Interviewer: What is the target?

Designer: An anti-sigma factor antagonist from Cryptosporangium, possibly just one domain of it. The site is a mostly helical, largely hydrophobic surface.

Interviewer: The target sequence is: MNLSVIVSNAGEADNVGVLRLSGELDIATSGTLRQSLDALRDQGRENLVLDLSGVTFCDSTGLGTVATHARWVMQVGGALVVCGLRPDVEAVFAISGLSTVLPTATSLDHAVELAAAGTSPN

The starting minibinder is: MSPIERIKAILAREVKRIRREGGPFSPETVREVTELGRELFEGPDLDSFLRILRALEEFLREMAAAQ

The predicted pose of the binder on its target:
């Protein structure tokens, strides 16, 4: 079981942190994601995109890791946008209520646009 | 009744309806569960929300397997 997390910057001022995941996101690999998210939090990065298009399996432990970090992002007024959700993961995301509080996008480019715009006052 | 018990009761009712009538989740059930989930996520008890994620995953997996 493996999860790869690749971190990059996007947006006009490189103000959006992008985490691209590949592999399986579950109890055995969620620590890798958590470490990457914690590092970005420690750097004060409040505008993030989480790209799950390379994730072949995601369970509730994986989603819980995302939800926990999203809670922090919301508390500091940032934006966490998720894209690339598989239909089965998207169903859990929707019915749990996460989709009402976390923006989702169908593409990475759109997710970056949302994350960059989400910190605008108004 | 605790938030997890409420969600489980709602899902149990929906399973009975789907077995009897077929079809997807009713829009009312989706709204009810979604609203409870959002309230838990935004509230002080994030652990209850995380438990609900697991319950929902198990429920959806069971429904897919039973098709």

How do they meet?

Designer: The binder's second and third helices lie against target stretches Asp59 to Met74 and Ala91 to Val101. The structures are modeled, so every binding effect is a prediction, not a measurement.

Interviewer: The first round swaps in R38Y and L53I on the binder. What happens?

Designer: Predicted affinity falls sharply. Arg38, on the second helix, originally touches target Val101, and Leu53, on the third, touches target Leu63. The variant cannot be placed reliably, so its contacts offer no explanation.

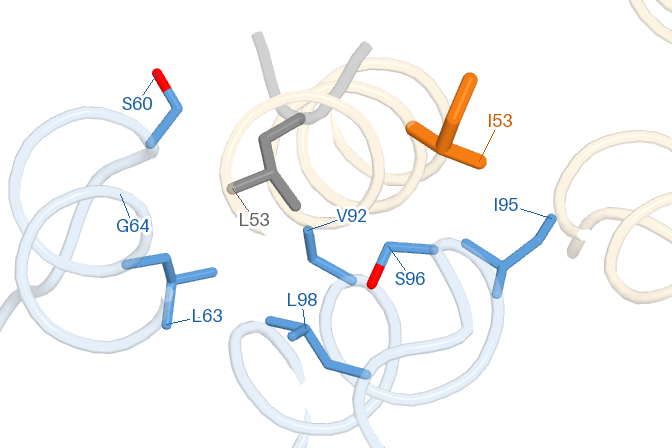
L53I overlaid on the earlier pose near target Leu63, with the old side chain gray, the new orange and target residues blue. Dashes in these pictures mark polar contacts in a single prediction; the text goes by what most predictions agree on, which may be fewer bonds.

Interviewer: What about L46Q with L53K?

Designer: The pair comes out far behind in the prediction. These third-helix leucines contact target Thr68 and Leu63. Polar replacements may weaken hydrophobic packing, but the new arrangement is uncertain.

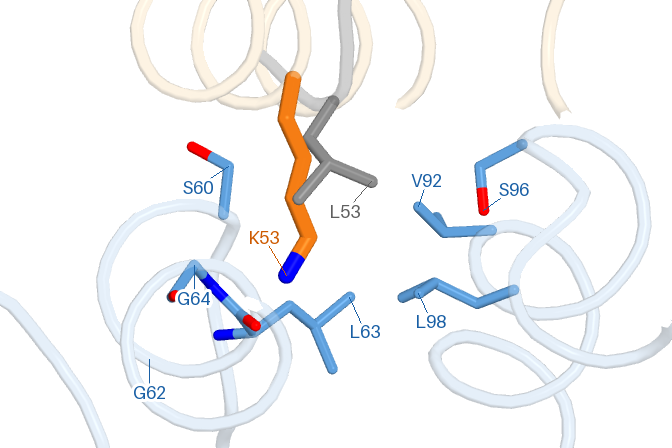
L53K overlaid on the earlier pose near target Ser60, Leu63 and Gly64.

Interviewer: And L46T with F49M?

Designer: Predicted affinity decreases steeply, again without a dependable model of the complex. Both swaps shrink hydrophobic side chains, including Phe49, which lies against target Ala67, Ser96 and Leu98. The starting design remains the incumbent.

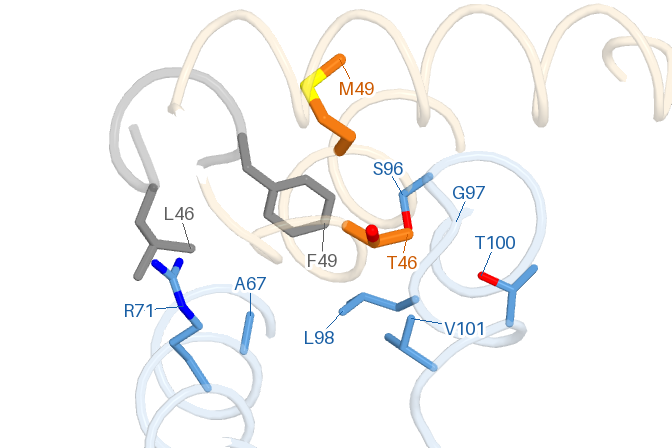
F49M and L46T overlaid on the earlier pose near target Ala67, Arg71 and Leu98.

Interviewer: What does L46F do?

Designer: Predicted affinity rises. Leucine reaches only target Thr68, while phenylalanine also meets Ala67 and Arg71. The broad ring probably covers this helical face more fully. Phe46 joins the incumbent.

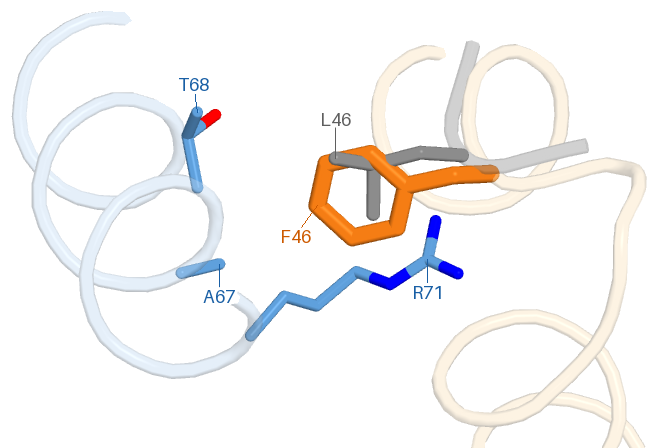
L46F beside target Ala67, Thr68 and Arg71.

Interviewer: How do L53Y and L60F fare?

Designer: They are predicted to be deleterious. Tyr53 keeps target Leu63, adds Ser60, Gly64 and Val92, and hydrogen-bonds to Ser96. However, Phe60 retains target Val92 without leucine's Ala91 contact, and binder Glu57 stops touching target Asp59. The rings may fit awkwardly despite the added contacts.

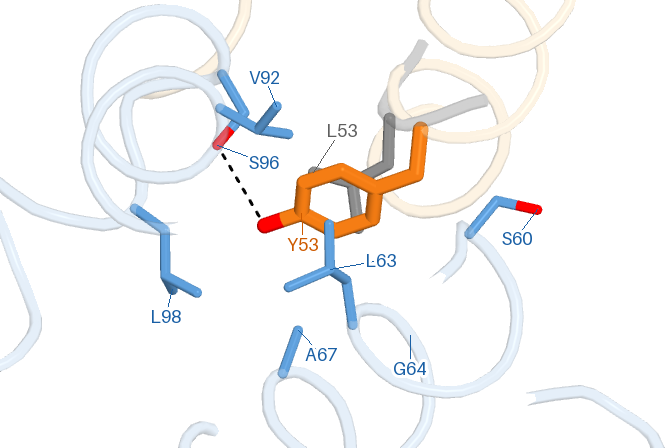
L53Y among target Ser60, Leu63, Val92 and Ser96.

Interviewer: What about R38Q with L56Y?

Designer: Predicted affinity falls a long way. In the incumbent, Arg38 touches target Val101, and Leu56 rests against target Ile95 and Ser96. Tyrosine might crowd that spot, but the variant's placement is too doubtful to tell.

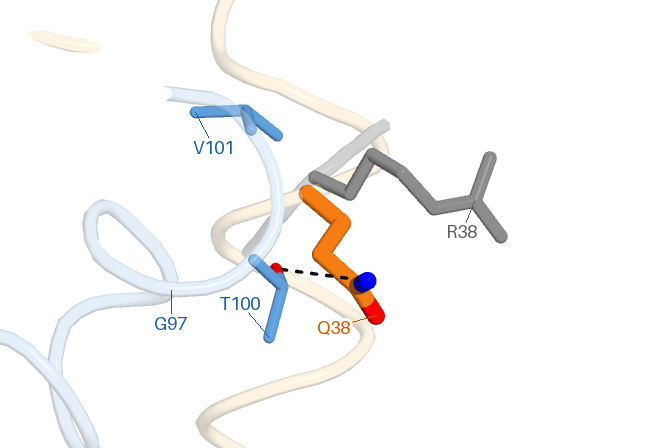
R38Q near target Gly97, Thr100 and Val101.

Interviewer: And F46L with L60M?

Designer: That comes out behind in the prediction. Leu46 touches target Thr68 and Arg71 but loses Ala67, while Met60 keeps target Ala91 and trades Val92 for Ile95. This fits a preference for the ring at 46, though methionine may contribute.

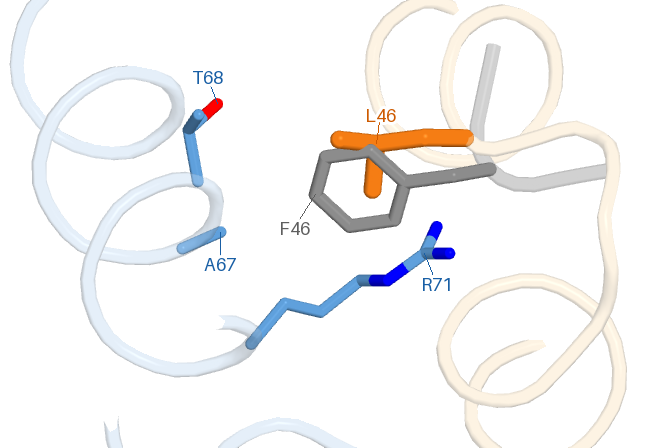
F46L beside target Ala67, Thr68 and Arg71.

Interviewer: What follows from F25W and F46Q?

Designer: A large decrease in predicted affinity. Trp25, in a binder loop, touches target Ile95 just as phenylalanine does. Gln46 keeps only target Arg71, and binder Arg38 leaves target Val101. Lost coverage of Ala67 and Thr68 is a plausible cause, though neither swap is isolated.

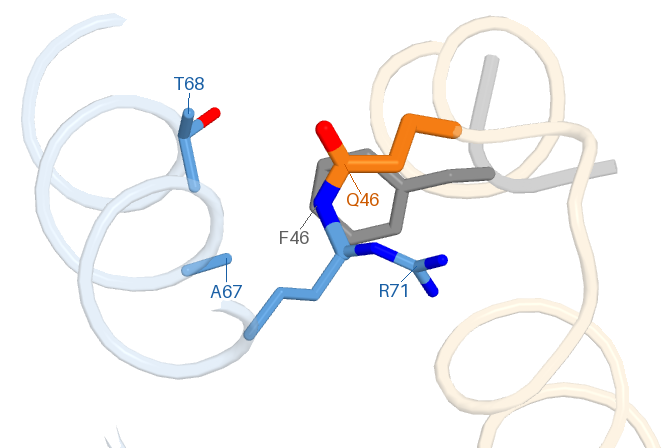
F46Q near target Ala67, Thr68 and Arg71.

Interviewer: How about V15K and A66L?

Designer: Predicted affinity increases, and both enter the incumbent. Position 15 is on the first helix and 66 ends the third. Neither contacts the target consistently, before or after, so contacts don't explain the gain.

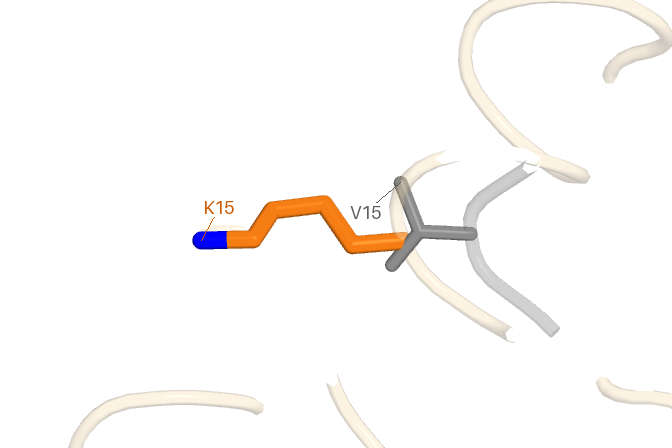
V15K, with no target residue close enough to draw.

Interviewer: What does E42L do?

Designer: It is predicted to be beneficial and is kept. Both side chains touch target Val101 from the second helix, and leucine plausibly suits that nonpolar neighbor better than a charged glutamate. The gain comes despite binder Phe49 losing target Ala67.

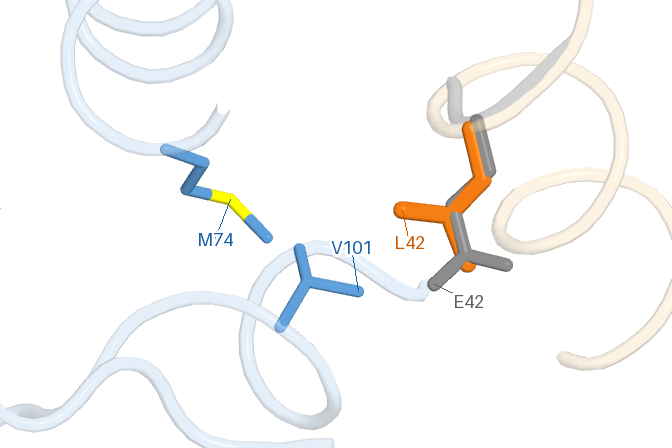
E42L near target Met74 and Val101.

Interviewer: And T34G with I52N?

Designer: Together they come out ahead in the prediction and carry forward. Thr34's hydrogen bond to the target's Ile95 backbone gives way to glycine grazing Ala94 through Gly97, plus Thr100. Position 52 has no lasting target contact either way.

Binder Val30 now meets target Ala94 and Ile95, and Phe49 regains Ala67, although the Leu42–Val101, Phe49–Ser96 and Glu57–Asp59 binder–target contacts disappear. Glycine may let the second helix settle differently, but the credit cannot be divided.

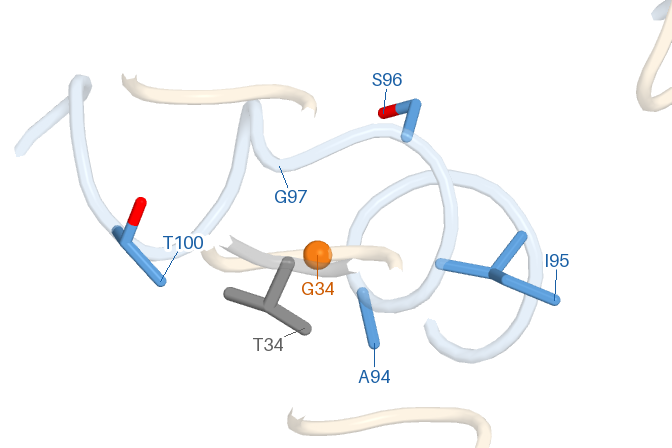
T34G beside target Ala94, Ile95, Gly97 and Thr100.

Interviewer: What about F25V?

Designer: Predicted affinity rises, making this the incumbent. Phe25 no longer contacts the target steadily, and valine only brushes Ile95. Binder Glu57 gains a hydrogen bond to the backbone of target Ser60, so the benefit may be indirect.

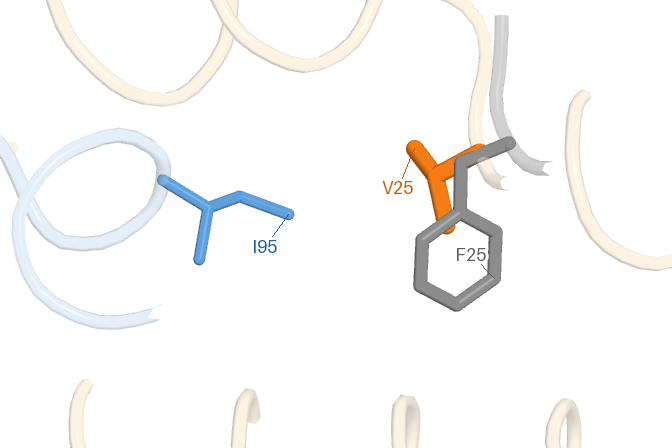
F25V near target Ile95.

Interviewer: And F41V?

Designer: Predicted affinity decreases. From the second helix, Phe41 spans target Ala67, Ala70, Arg71, Met74, Leu98 and Val101. Valine keeps just Val101 and the backbone hydrogen bond to Arg71. Binder Leu42 picks up target Met74 and Leu53 picks up Ser60, but the hydrophobic pocket probably stays underfilled.

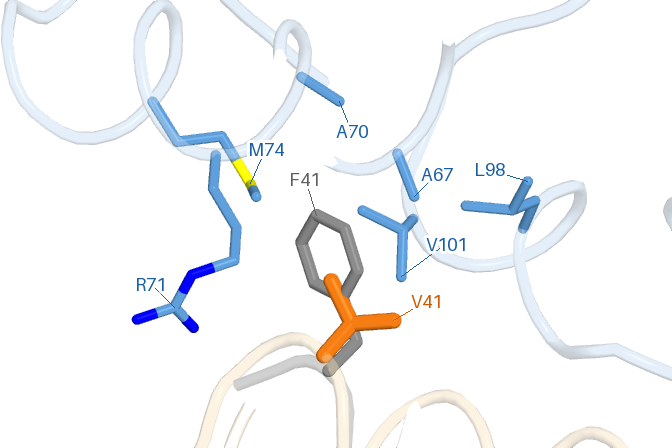
F41V among target Ala67, Ala70, Arg71, Met74, Leu98 and Val101.

Interviewer: What does R38Q do alone?

Designer: It is predicted to be neutral, so Arg38 stays. Glutamine gives up arginine's hydrogen bond to the target's Thr100 backbone but touches Thr100 and Val101. The charge seems dispensable, which casts suspicion on L56Y in the earlier pair, although the incumbent has since changed.

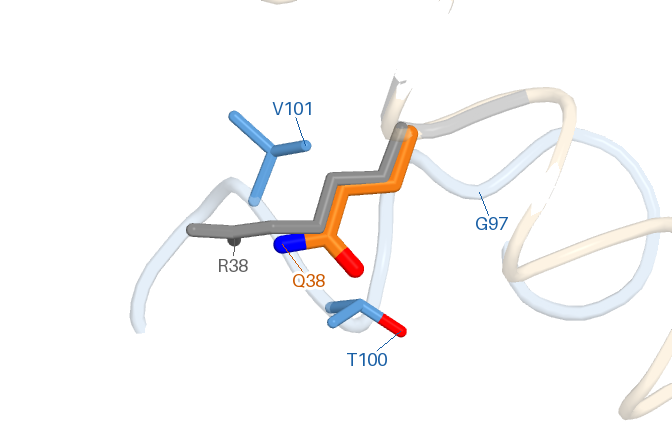
R38Q beside target Gly97, Thr100 and Val101.

Interviewer: How do F49Y and L60M fare?

Designer: Predicted affinity is about level, and neither is adopted. Tyr49 keeps target Ala67 and exchanges Leu98 contact for a hydrogen bond to Ser96's backbone. Met60 only skims target Ile95, where leucine sits firmly, while binder Phe59 now reaches it. Gains and losses may cancel.

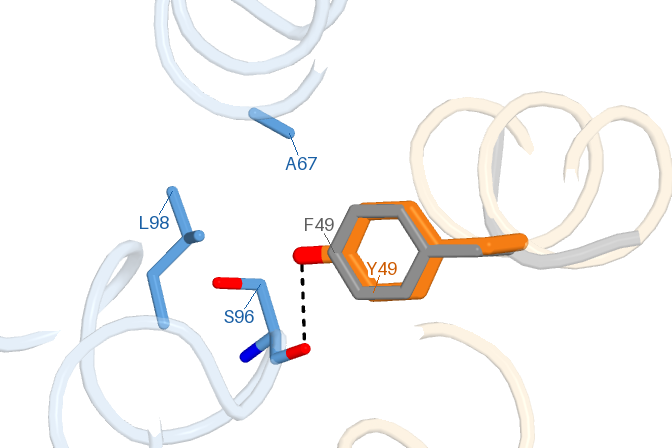
F49Y near target Ala67, Ser96 and Leu98.

Interviewer: And L53K with L56I?

Designer: They come out behind in the prediction. Lys53 leaves target Leu63 for Ser60 and Gly64, hydrogen-bonding to Ser60's backbone. Ile56 keeps target Ile95 but loses Ser96. Binder Leu42 regains target Val101, yet Phe49 loses Leu98 and Leu50 loses Gly64. The new polar bond probably cannot repay the looser packing.

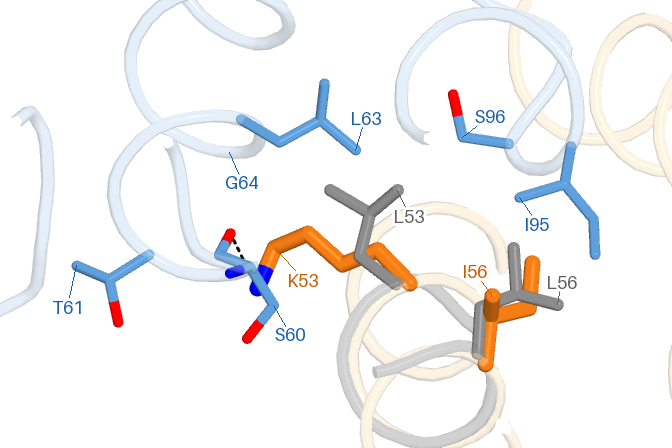
L53K and L56I near target Ser60, Leu63, Gly64, Ile95 and Ser96.

Interviewer: Which design is best overall?

Designer: The one carrying V15K, F25V, T34G, E42L, L46F, I52N and A66L. It comes out far ahead of the start in the prediction, with a confidently modeled interface.

Its sequence is: MSPIERIKAILAREKKRIRREGGPVSPETVREVGELGRELFLGPDFDSFLRNLRALEEFLREMAALQ

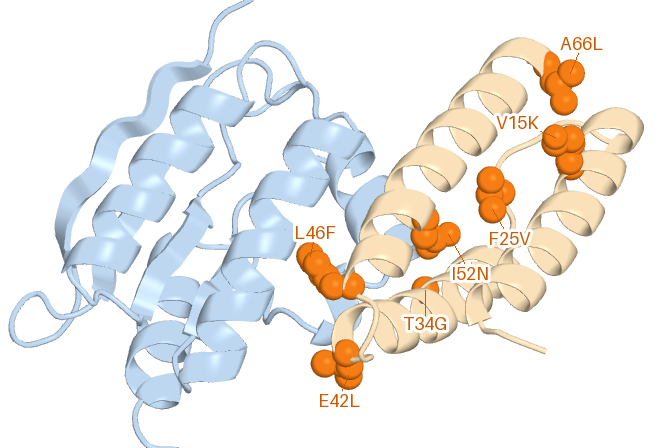
The final complex, with the target pale blue, the binder pale orange and side chains changed from the start as orange spheres.

Interviewer: What does this target want from a binder?

Designer: The predictions favor a hydrophobic core of contacts. Binder Phe41 fills the pocket around target Ala70, Met74 and Leu98, Phe46 covers Ala67, Thr68 and Arg71, and an aromatic ring at 49 meets Ala67. Binder leucines 50 and 53 lie against target Gly64 and Leu63, while Val30, Val33, Leu56 and Leu60 surround target Ile95. At the edges, binder Glu57 hydrogen-bonds to target Ser60, despite the like charge of nearby Asp59, and the backbones of binder Phe41 and Gly43 bond to target Arg71.

They also favor leucine over glutamate at binder position 42 and valine over phenylalanine at 25, while 38 tolerates glutamine. They argue against shrinking Phe41 and, on evidence from paired swaps, against smaller or polar residues at 46 and replacing Leu53 or Leu56.